Worked problems in binder design: a helical minibinder against a bacterial ACT domain-containing protein

The target is an ACT domain-containing protein from bacteria, and the sequence shown may be one domain of it.

Target sequence: MTQFLLSFDTDYRASVLELLRATKGVRLVSAPAADGTVRIEIKAPNLDDETTLLRSVEEIPGVLDVRVQRH
Starting binder, the first template: MPVEDMTPEELERERERLERDWRAGKRAFDGFRRLKRELGGVDPEVERAFKQGLQAFVAPRAHRYAEVLAQREALAAQ

Folding the sequences together gives this model.
């Protein structure tokens, strides 16, 4: 499982979170911060599916950026 | 139409339509950000009106999408 830091426009908080929670293979691993960030995990069977899922998250209206979270 | 009354085929078509719609919403979101940057800012009232309109477009579609996906999962579990 790969973790990402997702940044979103706080005015779009509700719709961003609802779409994230509805997206199969995406799990919120932290509470969304007041500054408009949230950590997510992407669970996919292979790298191609992970990339596809990451792109679908990046296409959510209100999402500003999605970066891999280094551990 | 309530998702409970939809066939799997109808649910898949609705899912596709909703995804097409919010991808258009994403383009509008990104386009407005770009416009703001190019102009060095916009009138706060204009920005508020844009955000309100775009949220009114996106929010019900996000909710509907979640309902469609939940119903598809429920039918798959039968």
């Amino acid at each position: 499982m790969t973790q990402f830091l997702l940044s979103f426009d706080t005015d779009y908080r509700a719709s961003v979170l609802e779409l994230l929670r509805a997206t199969k293979g995406v799990r919120l691993v932290s509470a969304p911060a007041a500054d408009g960030t949230v950590r997510i995990e992407i669970k996919a069977p292979n790298l191609d599916d992970e990339t596809t899922l990451l792109r679908s998250v990046e296409e959510i209206p209100g999402v500003l950026d999605v970066r891999v979270q280094r551990h | 139409m309530p998702v409970e009354d939809m066939t799997p085929e109808e649910l898949e078509r609705e899912r596709e339509r909703l995804e097409r719609d919010w991808r258009a919403g994403k383009r509008a979101f990104d386009g407005f950000r770009r416009l703001k940057r190019e102009l060095g800012g916009v009138d706060p009232e204009v920005e508020r009106a844009f955000k309100q309109g775009l949220q009114a477009f996106v929010a019900p579609r996000a909710h509907r999408y979640a309902e469609v996906l939940a119903q598809r999962e429920a039918l798959a579990a039968q």

Every structure and ranking here is computed by a prediction model, and no experiment has confirmed any of it.

The target site combines an oily patch with charged edges. Leu19 and Ala22 lie on one target helix beside Ser15 and Glu18. Pro61 and Gly62 sit in a loop, Leu64 on a strand, and Tyr12 in another loop near Asp9 and Asp11. Glu58, Glu59 and Lys24 add further charge. The binder meets this surface with two helices. On helix 1, Trp22, Arg23, Lys26, Phe29 and Arg33 face the target; on helix 2, the contacts run from Lys51 to Leu69. In each problem, a mutant is compared with the template, the best-ranked design so far. A mutant that ranks better becomes the next template.

1. What happens with serine in place of His63? This helix 2 residue hydrogen-bonds to target Glu18, and serine is smaller but still polar. Result: the mutant ranks about the same, and the template stays. Ser63 keeps a hydrogen bond to Glu18 and adds one from its own backbone. Probably either polar side chain satisfies this charged neighbor.

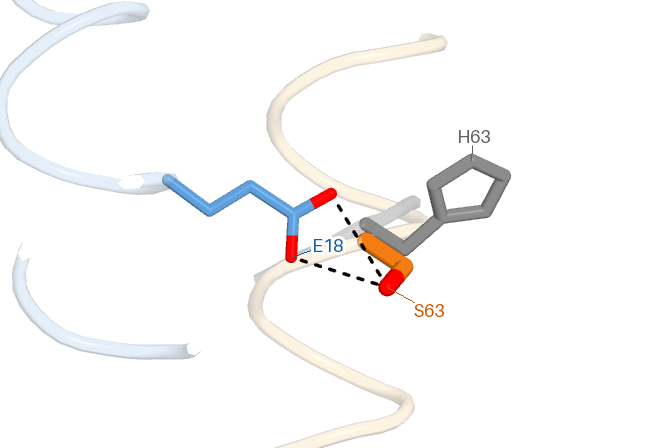
Serine in place of His63, with target Glu18; the old side chain is gray, the new one orange and the target residue blue. Dashes in these pictures mark polar contacts in a single prediction; a bond that most other predictions lack is treated as absent in the text.

2. Now combine two replacements: isoleucine in place of Val58 and, again, serine in place of His63. Val58, on helix 2, rests against target Pro61; His63 bonds to Glu18. How does the pair rank? Result: it ranks better and becomes the template, carrying Ile58 and Ser63. Ile58 touches Tyr12 as well as Pro61, while Ser63 holds its bond to Glu18. Since serine alone changes little, the improvement seems to depend on isoleucine, whose extra carbon likely adds nonpolar contact.

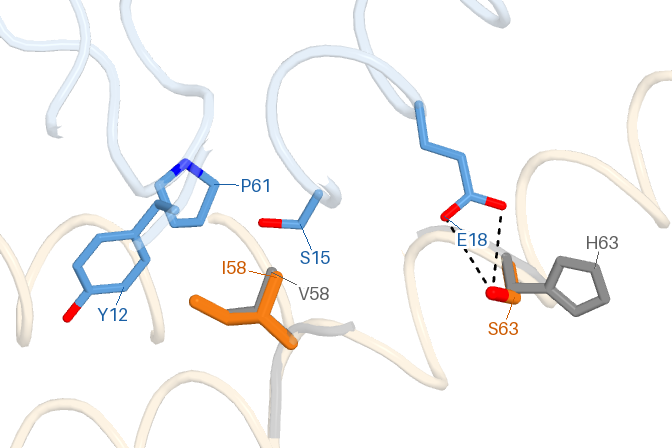
Isoleucine in place of Val58 and serine in place of His63, near target Tyr12, Ser15, Glu18 and Pro61.

3. Trp22 of helix 1 lies against target Leu19 and Pro61. Does leucine in place of Trp22 give up too much surface? Result: the mutant is computed to be favorable, ranking better, and Leu22 joins the template. Yet Leu22 makes only faint contact with Leu19 and Pro61, so the contacts do not explain the improvement. A large aromatic ring is evidently not required here in the model.

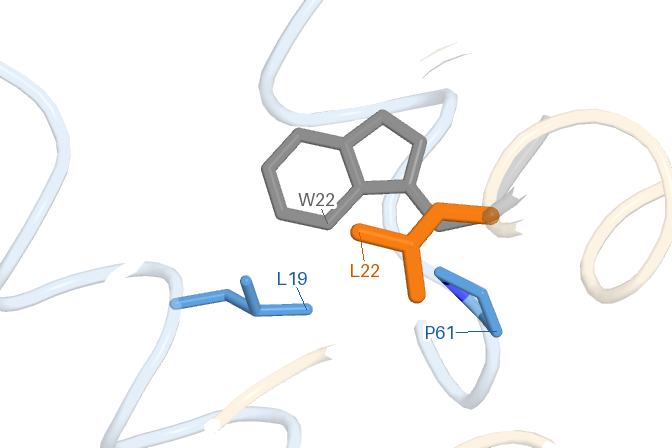
Leucine in place of Trp22, with target Leu19 and Pro61.

4. Consider glutamine in place of Ile58 together with tryptophan in place of Leu69. Ile58 covers target Tyr12 and Pro61; Leu69, further along helix 2, sits on Ala22. Can polarity at one position and bulk at the other be absorbed? Result: the mutant ranks far worse, and the template stands. Gln58 hydrogen-bonds to Ser15 and to the backbone of Pro61 but no longer touches Tyr12, while Trp69 shifts to Lys24. One plausible cost is a polar side chain in a nonpolar spot, though the two replacements cannot be separated.

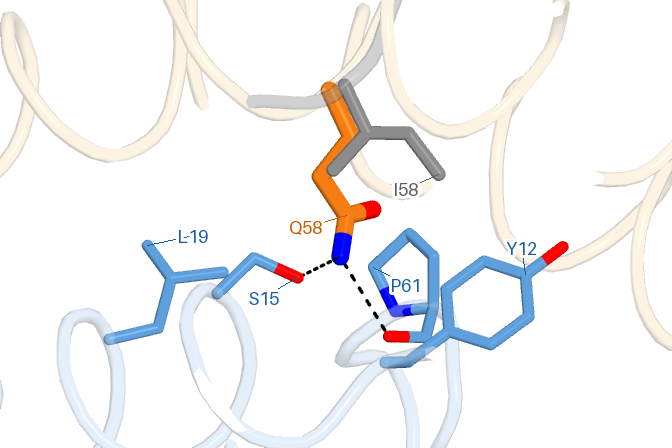
Glutamine in place of Ile58, near target Tyr12, Ser15, Leu19 and Pro61.

5. Here histidine stands in place of Leu22 and arginine in place of Lys51. Leu22 has faint contact with target Leu19 and Pro61; Lys51 forms salt bridges with Asp9 and Asp11 and lies along Tyr12. Is a conserved positive charge enough at position 51? Result: the pair is computed to be strongly unfavorable, so neither replacement is kept. His22 touches Leu19 and Pro61 more firmly, and Arg51 retains both salt bridges but loses Tyr12. Charge alone does not secure the ranking, and which replacement does the harm is unresolved.

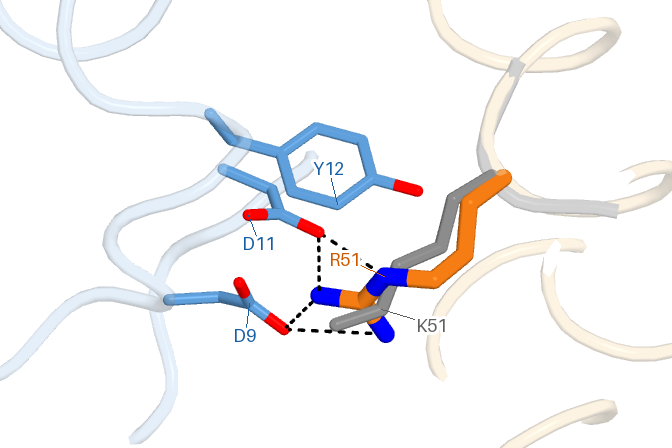
Arginine in place of Lys51, with target Asp9, Asp11 and Tyr12.

6. Phe29, on helix 1, fills a pocket formed by target Asp9, Tyr12, Gly62 and Leu64. What does tyrosine in place of Phe29 do, given that it adds only a hydroxyl? Result: the mutant ranks worse, and Phe29 remains. Tyr29 keeps every one of those contacts and gains a hydrogen bond to Asp9, while Lys51 leaves Tyr12. The added polar group may cost more in this largely nonpolar pocket than its new bond returns.

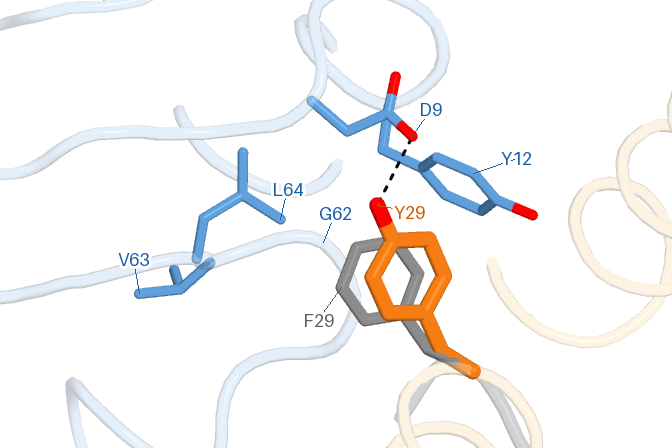
Tyrosine in place of Phe29, with target Asp9, Tyr12, Gly62, Val63 and Leu64.

7. Two leucines come next, in place of Arg33 and in place of Gln55. Arg33 rests on target Leu64; Gln55 packs on Tyr12 and hydrogen-bonds to the backbone of Asp11. Does losing a charge and a hydrogen-bonding group matter? Result: there is little to choose between mutant and template, which is unchanged. Leu33 still meets Leu64, and Leu55 still meets Tyr12 without the bond to Asp11. Nonpolar contact may make up for the missing polar one.

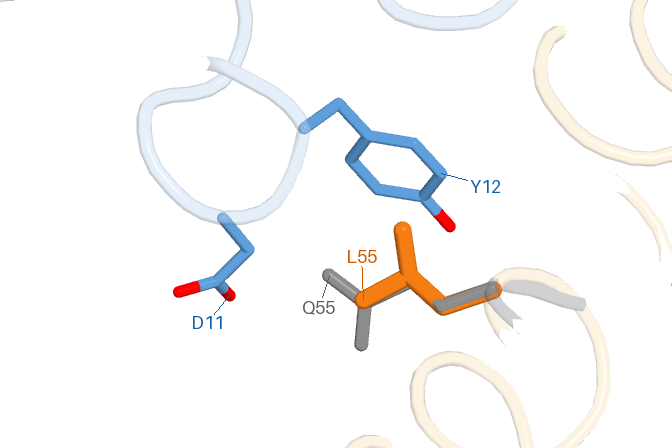
Leucine in place of Gln55, with target Asp11 and Tyr12.

8. Ala62 sits in the middle of helix 2, close against target Ser15 and Leu19, with Glu18 nearby. Would arginine in place of Ala62 profit from that acidic neighbor? Result: no, the mutant ranks far worse and is set aside. Arg62 does form a salt bridge with Glu18 and a hydrogen bond to Ser15, but Ser63 loses its own bond to Glu18. The likely problem is size: a long charged chain replaces a very small one at a close contact.

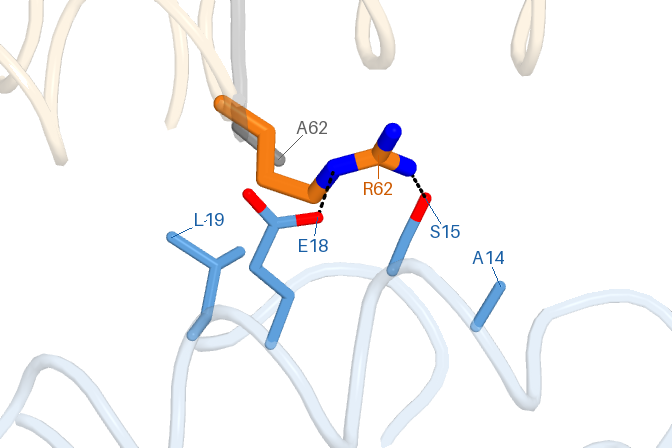
Arginine in place of Ala62, with target Ala14, Ser15, Glu18 and Leu19.

9. Is the exact shape of the aliphatic chain at position 22 important? Isoleucine in place of Leu22 tests it, where leucine only grazes target Leu19 and Pro61. Result: the ranking hardly moves, and the template keeps Leu22. Ile22 contacts both target residues more fully, without a computed benefit. The two side chains are alike in size and polarity, which fits the similar ranking.

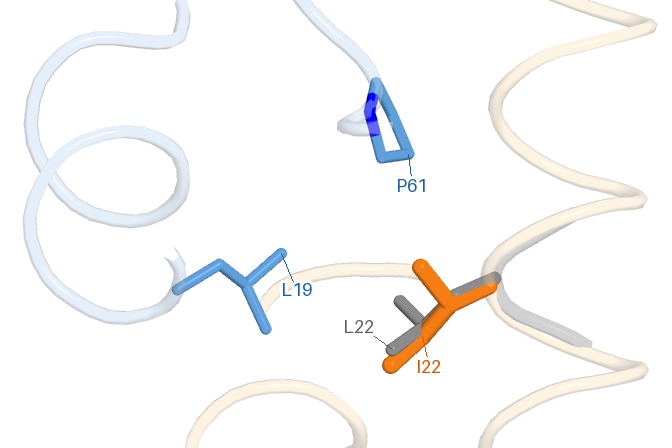
Isoleucine in place of Leu22, with target Leu19 and Pro61.

10. Take methionine in place of Gln55 and proline in place of Ile58, both within helix 2. Gln55 bonds to the backbone of target Asp11 and touches Tyr12; Ile58 covers Tyr12 and Pro61. How well does the helix tolerate them? Result: the mutant ranks far worse, and both are dropped. The model cannot place either new side chain reliably, so no contacts can be read. Proline commonly disrupts helices and is the likelier culprit, but methionine's share is unknown.

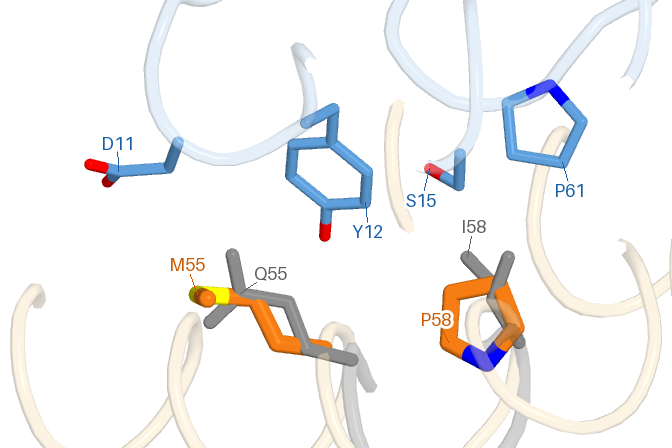
Methionine in place of Gln55 and proline in place of Ile58, near target Asp11, Tyr12, Ser15 and Pro61.

11. Suppose leucine stands in place of Phe29 and glycine in place of Ala66. Phe29 reaches target Asp9, Tyr12, Gly62 and Leu64; Ala66, on helix 2, only skims Glu18 and Ala22. Can a smaller nonpolar chain do the work of the ring? Result: the pair ranks worse, and the template holds. Leu29 keeps only Tyr12, and Leu54 loses its contact there. A smaller side chain probably fills the pocket less well, although glycine may contribute to the drop.

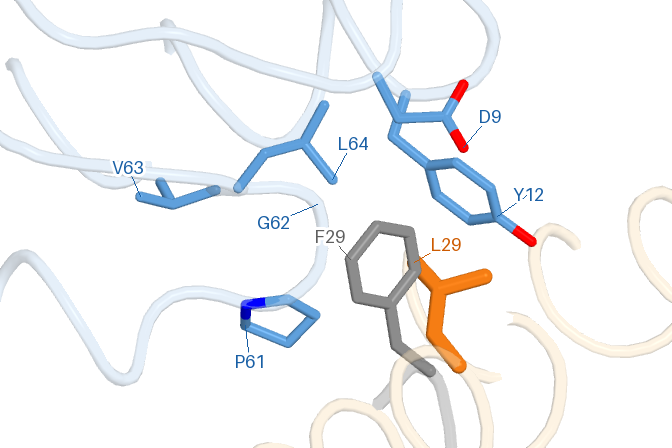
Leucine in place of Phe29, with target Asp9, Tyr12, Pro61, Gly62, Val63 and Leu64.

12. Two charged residues of helix 2 change together: tyrosine in place of Lys51 and glutamine in place of Glu73. Lys51 bridges target Asp9 and Asp11, while Glu73 bridges Lys24. What follows when both charges go? Result: the mutant is computed to be very unfavorable, and both original residues stay. Tyr51 touches Tyr12 alone, and Gln73 finds no stable partner. Lost charge pairing is a reasonable explanation, without saying which site matters more.

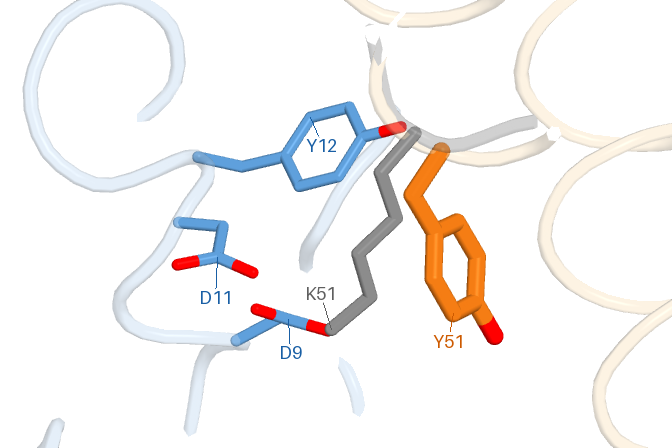
Tyrosine in place of Lys51, with target Asp9, Asp11 and Tyr12.

13. How does histidine in place of Gln55 compare, where glutamine lies on target Tyr12 and bonds to the backbone of Asp11? Result: it ranks worse, so Gln55 stays. His55 still touches Tyr12 but loses the bond to Asp11, and Lys51 leaves Tyr12. The missing bond is not a sufficient reason, because Leu55 also lacked it and, paired with Leu33, ranked level. The contacts leave the cause open.

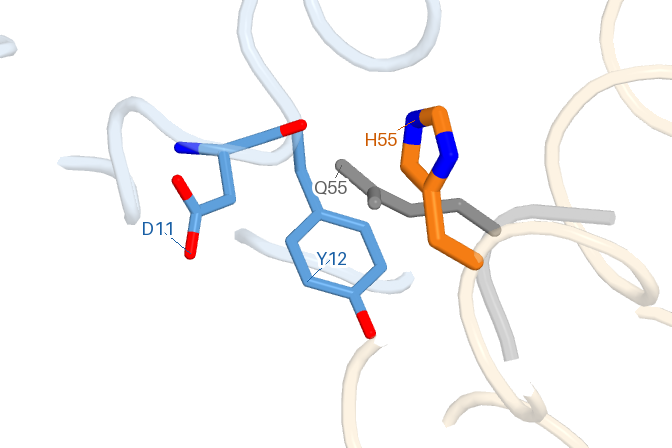
Histidine in place of Gln55, with target Asp11 and Tyr12.

14. Leu54, on helix 2, rests on target Tyr12. Would tryptophan in place of Leu54 improve matters by covering more of the surface? Result: the mutant ranks far worse, leaving the template alone. Trp54 reaches both Tyr12 and Pro61, but Lys51 loses its salt bridge with Asp9, and both Lys51 and Ile58 lose Tyr12. The bulky ring probably crowds its neighbors.

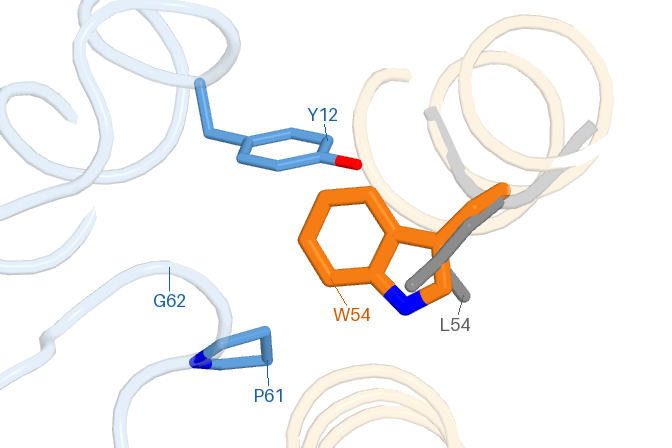
Tryptophan in place of Leu54, with target Tyr12, Pro61 and Gly62.

15. Leucine returns in place of Arg33, now with valine in place of Ala62. Arg33 lies on target Leu64, and Ala62 on Ser15 and Leu19. Is there room for a modest increase in size at position 62? Result: the mutant is nearly level with the template, which is retained. Leu33 keeps Leu64, and Val62 adds contact with Glu18. A small, uncharged side chain appears tolerable here, unlike arginine.

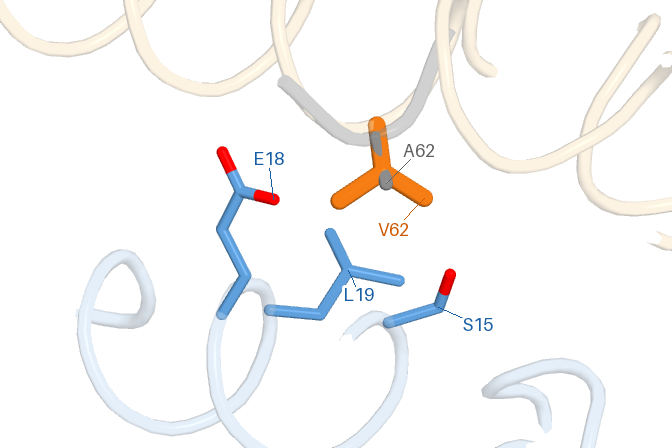
Valine in place of Ala62, with target Ser15, Glu18 and Leu19.

16. What if the side chain at position 33 is removed, with glycine in place of Arg33, which packs on target Leu64? Result: the ranking is essentially unchanged, and Arg33 stays by default. Gly33 has no stable target contact, while Leu22 now meets Pro61. The arginine side chain therefore seems to contribute little to the predicted binding.

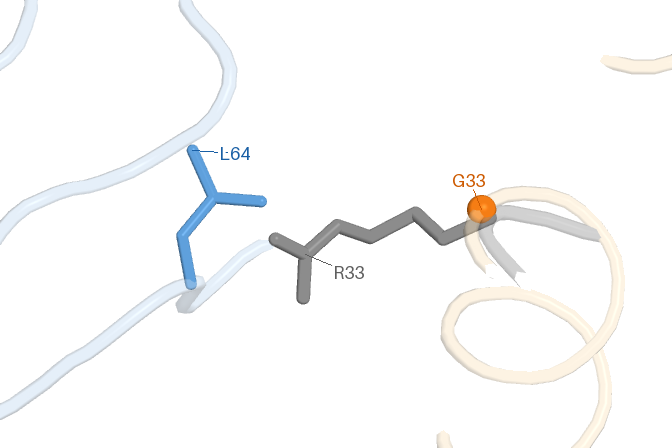
Glycine in place of Arg33, with target Leu64.

17. Glutamate in place of Ser63 puts a negative charge beside target Glu18, and leucine in place of Tyr65 removes a ring that lies on Leu19. Do these helix 2 replacements upset the interface? Result: the pair ranks about even with the template, which does not change. Glu63 bonds to Glu18 through its backbone, and Leu65 still covers Leu19. The nonpolar contact at 65 survives, which may help explain the small effect.

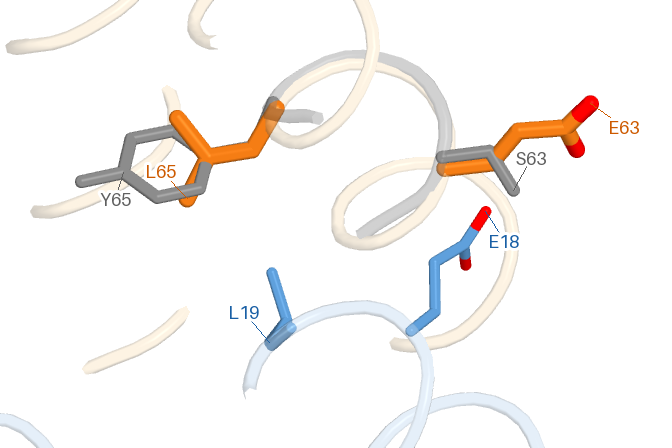
Glutamate in place of Ser63 and leucine in place of Tyr65, with target Glu18 and Leu19.

18. Finally, tyrosine is placed in place of Leu22 and serine in place of Ile58. Leu22 makes light contact with target Leu19 and Pro61; Ile58 covers Tyr12 and Pro61. Can a ring on helix 1 offset a smaller, polar residue on helix 2? Result: it cannot in the model; the mutant ranks far worse. Tyr22 reaches Glu59, Ile60 and Pro61, but Ser58 barely meets Pro61, and Glu73 loses its salt bridge with Lys24. Lost nonpolar cover at 58 is a likely factor, though the pair is not separated.

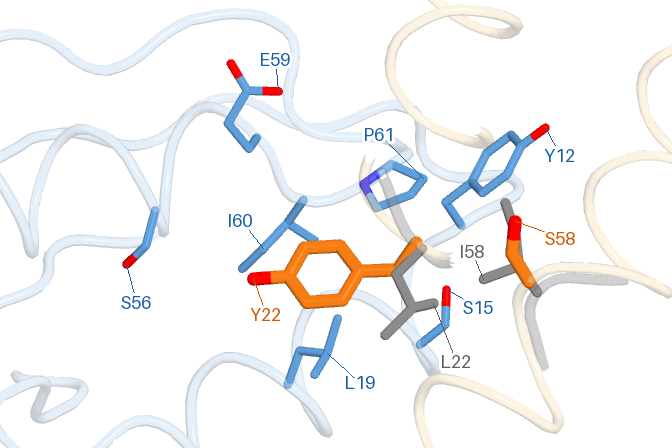
Tyrosine in place of Leu22 and serine in place of Ile58, near target Tyr12, Ser15, Leu19, Ser56, Glu59, Ile60 and Pro61.

The best design is the template from problem 3, with Leu22, Ile58 and Ser63. It is predicted to rank far better than the starting binder.

Final binder: MPVEDMTPEELERERERLERDLRAGKRAFDGFRRLKRELGGVDPEVERAFKQGLQAFIAPRASRYAEVLAQREALAAQ

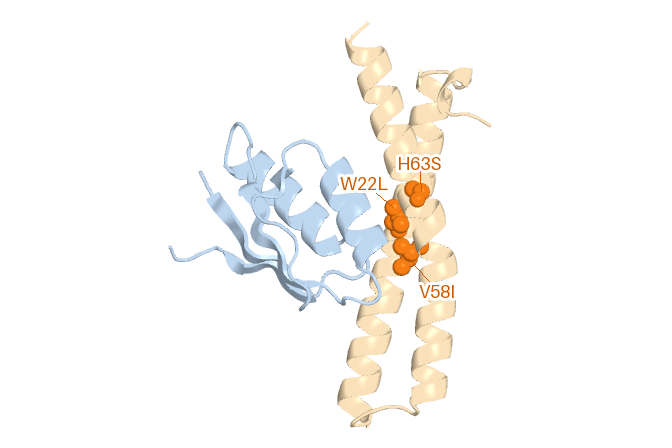
The whole final complex, target pale blue and binder pale orange, with the side chains that differ from the start as orange spheres.

What does this target want from a binder? The predictions favor a nonpolar center with matched charges around it. Position 29 wants phenylalanine against Tyr12, Gly62 and Leu64: tyrosine ranks worse, as does leucine when paired with Gly66. Position 58 favors isoleucine over Tyr12 and Pro61; glutamine, serine and proline all appear in far worse mutants, each with a second replacement. Position 54 suits leucine, not tryptophan. Position 62 should stay small and uncharged, since arginine is strongly disfavored. Position 22 accepts leucine or isoleucine, with leucine ranking above tryptophan.

At the edges, lysine at 51 faces Asp9 and Asp11, and glutamate at 73 faces Lys24; keeping both is prudent, though their replacements were never tested alone. Lys26, never varied, hydrogen-bonds to the backbones of Glu58 and Val63. Position 55 is mixed: glutamine is safe, histidine ranks worse, and leucine is tolerated alongside Leu33. Positions 33 and 63 are permissive, leaving room for other design needs. Above all, avoid bulk or polarity in the close nonpolar contacts, even where it offers a new hydrogen bond or salt bridge.